Biochemist: The target is the C-terminal domain of the RNA polymerase alpha subunit from Caballeronia, a domain known in bacteria for contacting promoter DNA and transcription activators. The binder is a nanobody. Both chains are numbered sequentially, so these are not standard antibody numbers.

Target: MTSEKRNYARPTRASLHLSKRVCTALDRAGLRTVDQIVTRSPRALLRSAGLGHRSVLEIEVALALFGLTLSSTEDEPNEQDR

Starting nanobody: QVQLQESGGGLVQAGGSLRLSCAASGNISNIVVMGWYRQAPGKEREFVASIASDGITKYADSVKGRFTISRDNAKNTVYLQMNSLKPEDTAVYYCAVVKLRGLGSPGLRKYWGQGTQVTVSS

Here is the predicted structure of the unmutated complex.
Amino acid sequence: MTSEKRNYARPTRASLHLSKRVCTALDRAGLRTVDQIVTRSPRALLRSAGLGHRSVLEIEVALALFGLTLSSTEDEPNEQDR
Amino acid sequence: QVQLQESGGGLVQAGGSLRLSCAASGNISNIVVMGWYRQAPGKEREFVASIASDGITKYADSVKGRFTISRDNAKNTVYLQMNSLKPEDTAVYYCAVVKLRGLGSPGLRKYWGQGTQVTVSS
């Protein structure tokens, strides 16, 4: 039995305190939760309307403040799987 | 290519205080977040505290009001002042640094220290 206790409590998207513009763009992209956001890579987010480099950086820094990161799948070409 | 040097760990009685330090050296340009994590025996590594380059701080609920993170930008050093320590705070504490990937690349890179042991006895 794995002893996975309280340390995985996830922040809400609201607790990231993202700007209203970024929140609006995330809503339009269907990314309403932190769990959904962290499935995306930075490049995938850049393809969303209303999310430029500064907005993606804002998201990444806010996640990093809680010890979370975006996916890195599209930025690592030395992969074996897709 | 970031070197992280942690110090300040040790043995302390419950109710006591410790101050951890982590100095970043090497390629330290474009650091955006510095922070602390901890891992107790038999548990997963957990977030403790972080500070952004603009001074915004975040804390895990379990340490709010007892721990304070701060940063000396001139020295690229982050500190964790730990007050009112409890036996539950016993863990290896890891410094982490998050920086921009570099020219033209989206995303961030994270670098970890080797950890410093904090032991709080009752």
């Amino acid at each position: 039995m794995t002893s996975e206790k309280r340390n995985y409590a996830r922040p809400t998207r609201a607790s990231l305190h993202l700007s209203k513009r970024v929140c609006t763009a995330l809503d339009r992209a269907g990314l309403r939760t932190v769990d959904q956001i962290v499935t995306r890579s930075p490049r995938a987010l850049l393809r969303s309307a209303g999310l430029g480099h500064r907005s993606v950086l804002e998201i990444e820094v806010a996640l990093a403040l809680f010890g979370l990161t975006l996916s890195s799948t599209e930025d690592e070409p030395n992969e074996q799987d897709r | 290519q970031v070197q992280l040097q942690e110090s300040g760990g040790g043995l302390v009685q419950a109710g006591g205080s410790l101050r951890l330090s982590c100095a970043a050296s090497g390629n330290i340009s474009n650091i955006v977040v510095m922070g602390w994590y901890r891992q107790a025996p038999g548990k997963e590594r957990e977030f403790v505290a972080s500070i952004a380059s603009d001074g915004i701080t975040k804390y895990a609920d379990s340490v709010k009001g007892r721990f304070t993170i701060s940063r000396d930008n001139a020295k690229n050093t982050v500190y964790l002042q730990m007050n009112s320590l409890k036996p539950e705070d016993t863990a290896v504490y890891y410094c982490a640094v998050v920086k921009l990937r570099g020219l033209g690349s989206p995303g961030l890179r994270k670098y970890w220290g080797q950890g410093t042991q904090v032991t709080v006895s009752s």

Which surface of the target does the nanobody cover?

Structural biologist: Mostly a helix carrying the target's L57, E60, V61, A64 and L65, plus the turn after it, F66 to T69. The target's P42 and L46 form a second greasy patch. In the nanobody, V32, V33, S50, A52 and K58 meet the helix and its end, with framework residues Y37 and F47 beside them. From CDR3, V98 reaches A64, L100 reaches L57, P106 sits on P42 and L46, and L108 meets E60. Nothing here was tested at the bench: the structures and the effects on binding are all a model's predictions.

Biochemist: The first step is V32→F/P106→D. V32 rests on the target's V61, and P106 on P42 and L46. What happens?

Structural biologist: The pair is inferior by the score, so the baseline stays. The model gives no trustworthy placement for either new side chain. A likely reason is that aspartate brings a charge to a spot where proline met greasy residues, but the step can't separate the two changes.

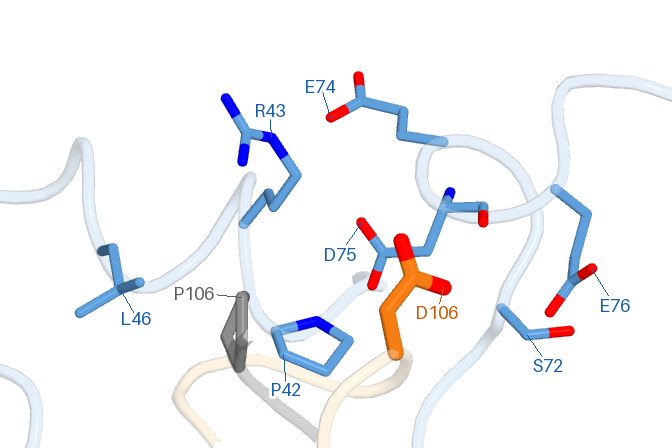
Close-up of P106→D laid onto the earlier design's pose, near target P42, R43 and L46, with the old side chain gray, the new one orange and the target's residues blue. Here and below, any dashes link polar atoms that lie close in one sampled model; the discussion ignores those that don't recur across predictions.

Biochemist: Next, I56→L in CDR2. The isoleucine only grazes the target's L65. Does a leucine change anything?

Structural biologist: Hardly: the two designs are level in the prediction, and the baseline is kept. L56 does settle against L65, and the pose moves a little. Swapping one greasy side chain for another of the same size probably offers little new.

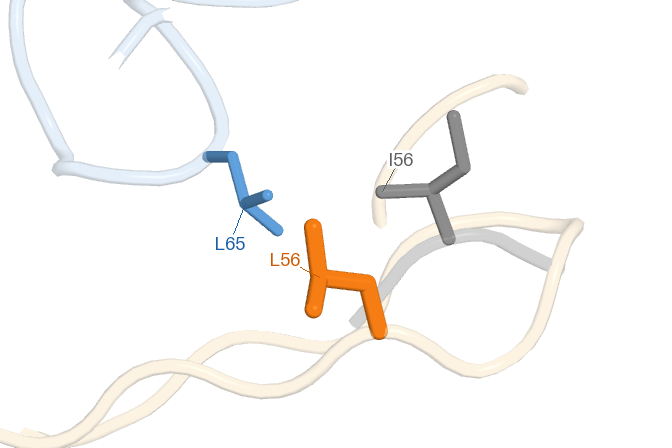
Close-up of I56→L beside target L65.

Biochemist: Then V32→L/I51→F. V32 still covers V61, and I51 has only a marginal contact with L65.

Structural biologist: This one comes out behind in the prediction, and the baseline stands. Neither new residue can be placed with confidence. Phenylalanine is much bulkier than isoleucine and may crowd position 51, though L32 could share the blame.

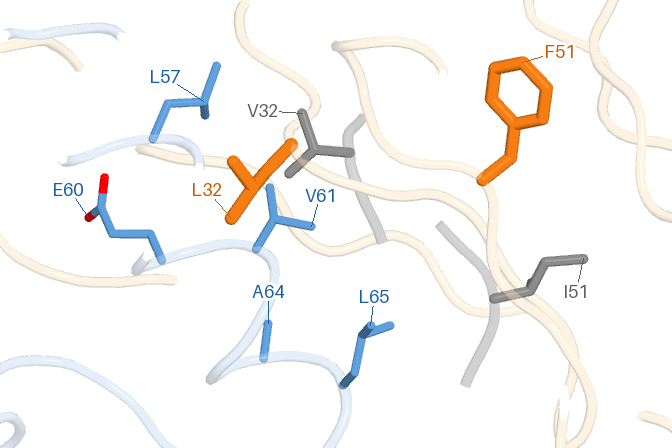
Close-up of V32→L/I51→F with target L57, E60, V61, A64 and L65.

Biochemist: Now V33→Y/L108→K. V33 sits against L65. L108 lies on E60 and also H-bonds to it through its own backbone.

Structural biologist: By the score the double change is inferior, so neither residue is carried forward. No reliable pose comes with it. A lysine near E60 might look attractive on charge alone, yet any such benefit doesn't rescue the pair. Tyrosine's extra size at 33 is one possible cause, unproven here.

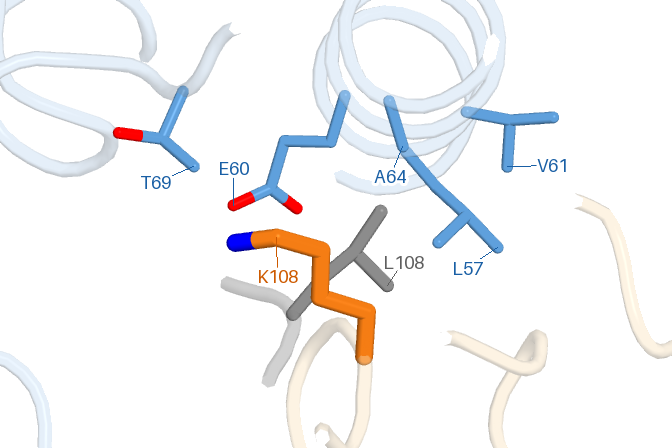
Close-up of L108→K with target L57, E60, V61, A64 and T69.

Biochemist: K110→T is a single change at the end of CDR3, where the lysine lightly brushes the target's G67 and T69. How much does it matter?

Structural biologist: Very little, it seems. The prediction puts the variant on a par with the baseline, which stays as it is. The threonine's own position is uncertain. Since the lysine made only marginal contact, there was probably little to lose.

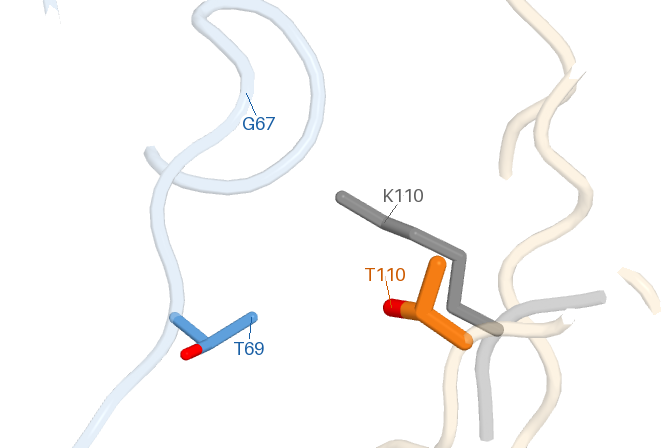
Close-up of K110→T near target G67 and T69.

Biochemist: The following step is K58→V/S105→F. K58 lies along L65 and F66, while S105 has no lasting contact with the target.

Structural biologist: That pair is superior by the score and becomes the new baseline. V58 keeps the contacts with L65 and F66, F105 still has no stable partner, and the pose shifts. Valine may suit this greasy patch better because it brings no charge there, but the gain belongs to the pair.

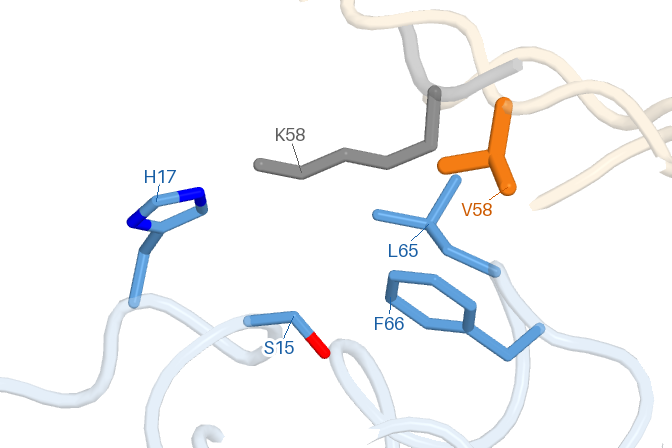
Close-up of K58→V with target S15, H17, L65 and F66.

Biochemist: From that design, three changes at once: V33→M/P106→V/L108→Y. V33 now touches A64 as well as L65, P106 has added H53 to P42 and L46, and L108 keeps its packing and backbone H-bond at E60.

Structural biologist: It falls far behind in the prediction, and the baseline is unchanged. None of the three new residues has a dependable pose. All three positions were in contact with the target, so disturbing them together may cost a lot; which one costs most can't be told.

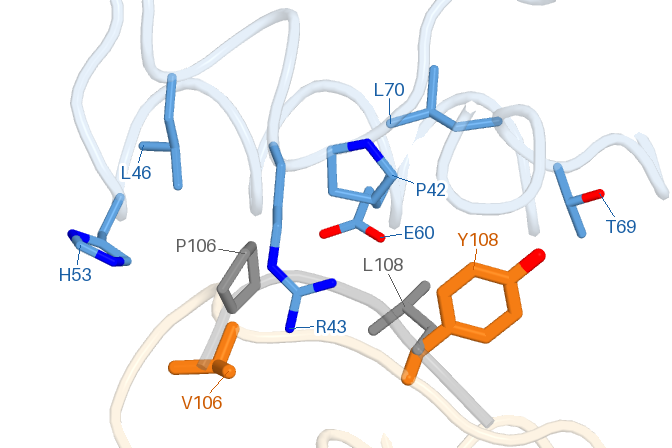
Close-up of L108→Y/P106→V laid onto the earlier design's pose, with target P42, L46, H53 and E60.

Biochemist: Another triple: M34→T/I56→R/G102→Y. I56 has its slight touch on L65. M34 and G102 make no lasting contact.

Structural biologist: The triple comes out ahead in the prediction, and all three changes join the baseline. R56 now lies against L65, while T34 and Y102 remain without target contacts. Arginine's long carbon chain can cover a leucine while its charge stays in water, which may help. But L56 touched L65 too, without a gain, so that contact alone is not a full explanation.

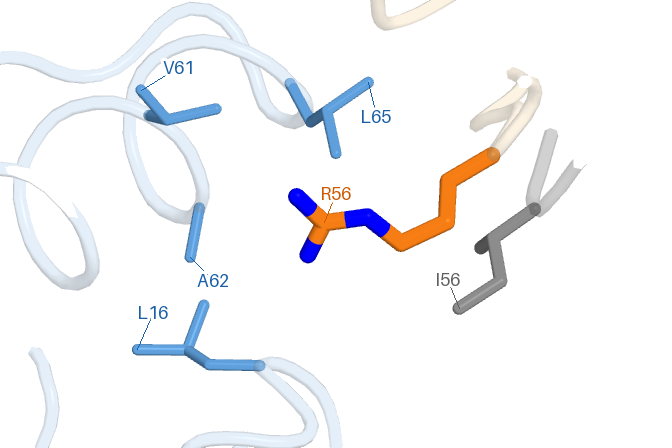
Close-up of I56→R with target L16, V61, A62 and L65.

Biochemist: V98→F stands alone. The valine, in CDR3, sits on the target's A64.

Structural biologist: Here the variant is superior by the score, and F98 enters the baseline. The phenylalanine holds on to A64 and also reaches T69. The larger aromatic ring likely covers more of the surface, and as the only change, it can take the credit.

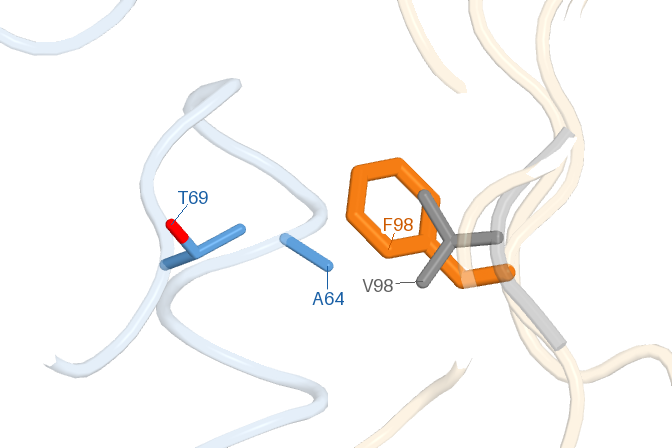
Close-up of V98→F with target A64 and T69.

Biochemist: Then R56→V/P106→R. R56 covers L65, and P106 rests on P42 and L46.

Structural biologist: The prediction places this behind the baseline, which is retained. V56 has only a faint contact with L65, and R106 ends up close to the target's R43. Two positive charges near each other should repel, a plausible part of the loss. The pose also shifts: F105 gains H53, while F47 loses G67.

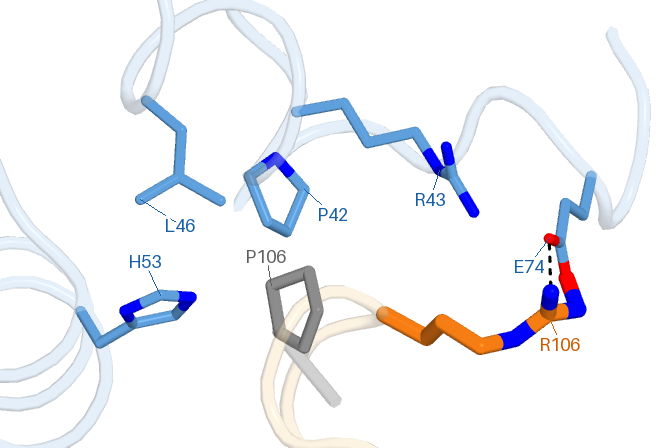
Close-up of P106→R with target P42, R43, L46, H53 and E74.

Biochemist: I51→V/F98→V/R109→N comes next. I51 skims L65, F98 covers A64 and T69, and R109 sits near the target's R82, like charge facing like charge.

Structural biologist: It is inferior by the score, and nothing is carried forward. V51 still just skims L65, V98 keeps A64 but drops T69, and N109 has no lasting contact. P106 picks up H53. Easing the charge clash at 109 doesn't offset the rest. The shrinkage at 98 is the likeliest culprit, given what the phenylalanine did there alone.

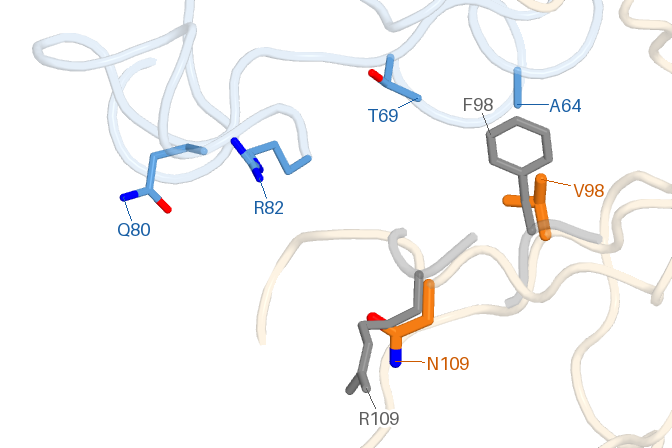
Close-up of F98→V/R109→N with target A64, T69, Q80 and R82.

Biochemist: L108→F is a single change. The leucine lies on E60 and H-bonds to it through the backbone. What does an aromatic do there?

Structural biologist: It comes out behind in the prediction, so L108 stays. Yet the modelled contacts look richer: F108 spreads over L57, E60, V61 and A64 and keeps the backbone H-bond. R101 gains a contact with E76, and R109 a salt bridge with D81. The contacts don't explain this loss.

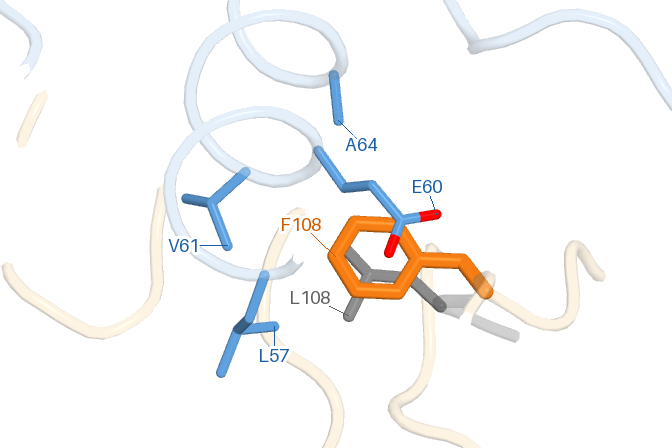
Close-up of L108→F with target L57, E60, V61 and A64.

Biochemist: Now V32→F/L100→R. V32 is on V61, and L100 is on L57.

Structural biologist: The score rates this pair superior, and both changes are kept. F32 covers L57 as well as V61. R100 still lies on L57 and adds a salt bridge with E60. Elsewhere, V33 gains V61 and F98 gains G67. Opposite charges meeting at E60 probably help, as may the larger ring at 32, but the pair is not split.

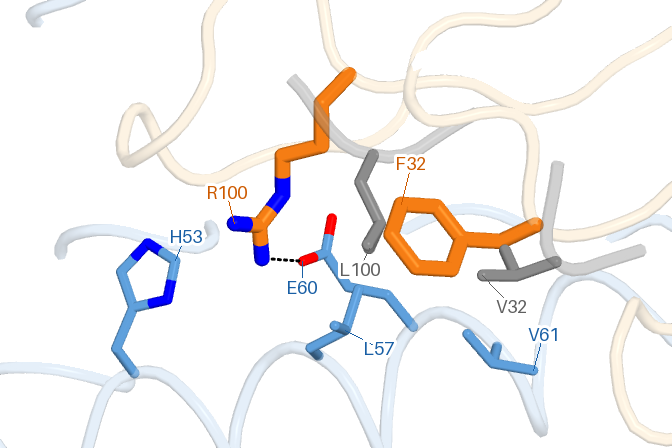
Close-up of L100→R/V32→F with target H53, L57, E60 and V61.

Biochemist: G104→Q, again alone. The glycine comes just within reach of H53.

Structural biologist: There is no real difference from the baseline in the prediction, and the glycine is kept. Q104 finds no stable partner on the target. The position seems to lie at the margin of the interface, so a longer polar side chain changes little.

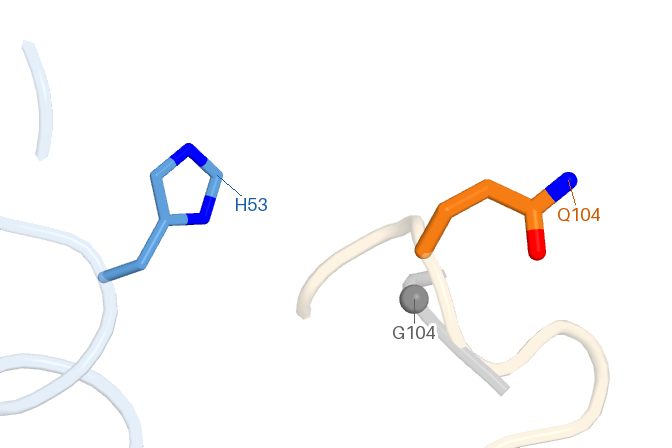
Close-up of G104→Q near target H53.

Biochemist: R101→H/L108→H puts two histidines into CDR3. R101 packs against E76 and forms a salt bridge with it. L108 touches E60 and V61 and has its backbone H-bond to E60.

Structural biologist: The double change is behind by the score, leaving the baseline in place. H101 moves to P77, and H108 H-bonds to E60 but now sits on T69. The pose shifts: R109 gains E76 and P77, while F32 loses L57, V33 loses V61 and F98 loses G67. Giving up the arginine's charge pairing with E76 is a reasonable part of the cause.

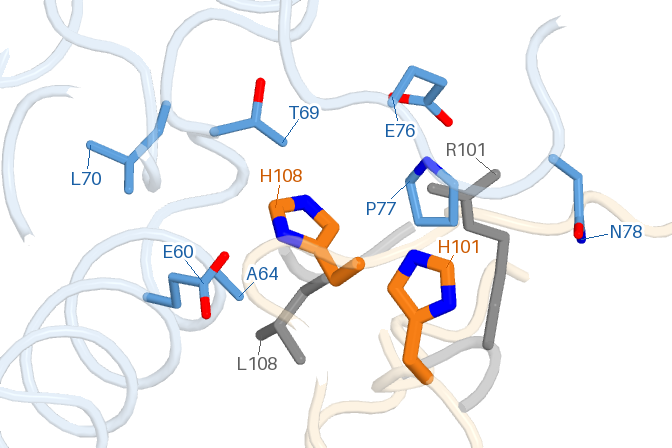
Close-up of L108→H/R101→H with target E60, A64, T69, E76 and P77.

Biochemist: The next is S50→R/G104→F/P106→Y. The S50 side chain H-bonds to the backbone of L65 and also touches that residue. G104 is marginal at H53, and P106 covers P42 and L46.

Structural biologist: It is inferior in the prediction, and the baseline holds. On the spot, little seems lost: R50 keeps the H-bond and adds F66, and Y106 keeps P42 and L46 while packing on and H-bonding to H53. F104 has no lasting contact. But the pose shifts, and V33 loses V61, Y37 loses G67 and L108 loses V61. The bulk of three larger side chains may force that shift.

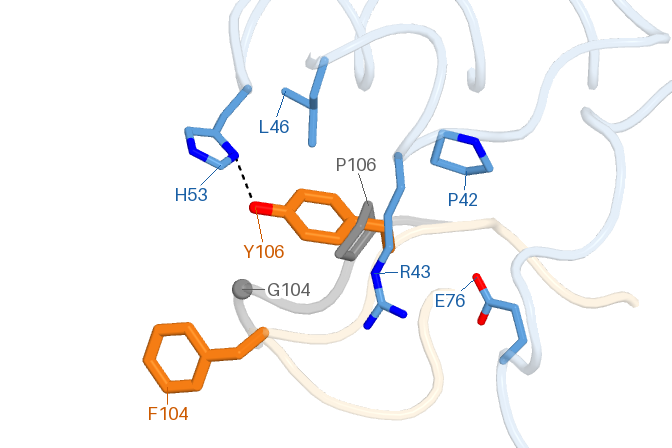
Close-up of P106→Y/G104→F with target P42, R43, L46, H53 and E76.

Biochemist: And S50→K/F98→D/R109→P? S50 has the same H-bond and packing at L65, F98 covers A64, G67 and T69, and R109 just touches E79.

Structural biologist: By the score it is far inferior, and the baseline remains. No confident placement exists for any of the three. Replacing a broad aromatic with a small charged aspartate at 98 probably hurts, though K50 and P109 may contribute.

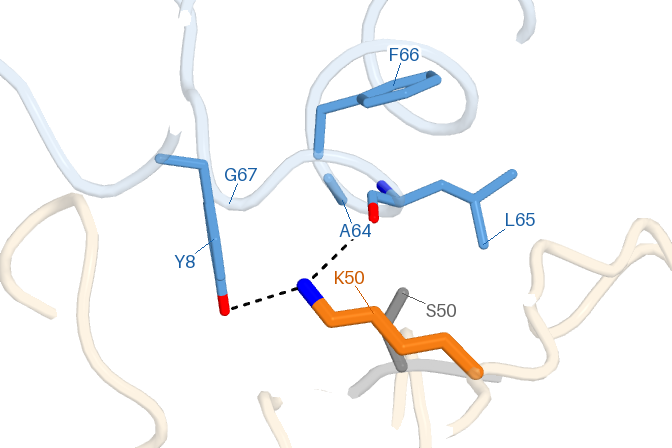
Close-up of S50→K with target Y8, A64, L65, F66 and G67.

Biochemist: Which design is the best of all, then?

Structural biologist: The one that took in V32→F/L100→R. Relative to the start it also carries M34→T, I56→R, K58→V, V98→F, G102→Y and S105→F. It is predicted to be far better than the starting nanobody, with a confidently modelled interface.

Final nanobody: QVQLQESGGGLVQAGGSLRLSCAASGNISNIFVTGWYRQAPGKEREFVASIASDGRTVYADSVKGRFTISRDNAKNTVYLQMNSLKPEDTAVYYCAVFKRRYLGFPGLRKYWGQGTQVTVSS

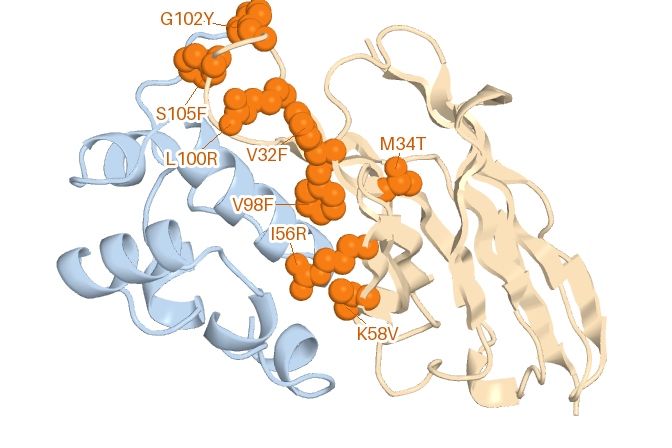
The whole final complex, target pale blue and binder pale orange, with the side chains that differ from the start as orange spheres.

Biochemist: What does this target want from a binder?

Structural biologist: The predictions favor greasy side chains over the helix and its end, with charge only where it finds a partner. Position 98 is the clearest case: an aromatic there beats valine on its own, and aspartate appears only in a heavy loss. Leucine at 108 is favored too, since phenylalanine alone does worse, and lysine, tyrosine and histidine appear only in losing combinations.

Biochemist: And the positions that were only tried in company?

Structural biologist: Those lessons are softer. P106 looks best left alone on P42 and L46: aspartate, valine, arginine and tyrosine all sit in losing sets. Valine at 33 and a small serine at 50 follow the same pattern. Phenylalanine at 32 and valine at 58 belong to winning pairs, though F32 also appears in a losing one. Arginine is favored at 56 over L65, at 100 beside E60 and at 101 beside E76. Positions 104 and 110 tolerate the single changes tried. What to avoid is a positive charge near the target's R43, a negative one in the greasy contacts, and extra bulk where the fit is already close. A longer list of contacts isn't proof of a better design either, as F108 shows.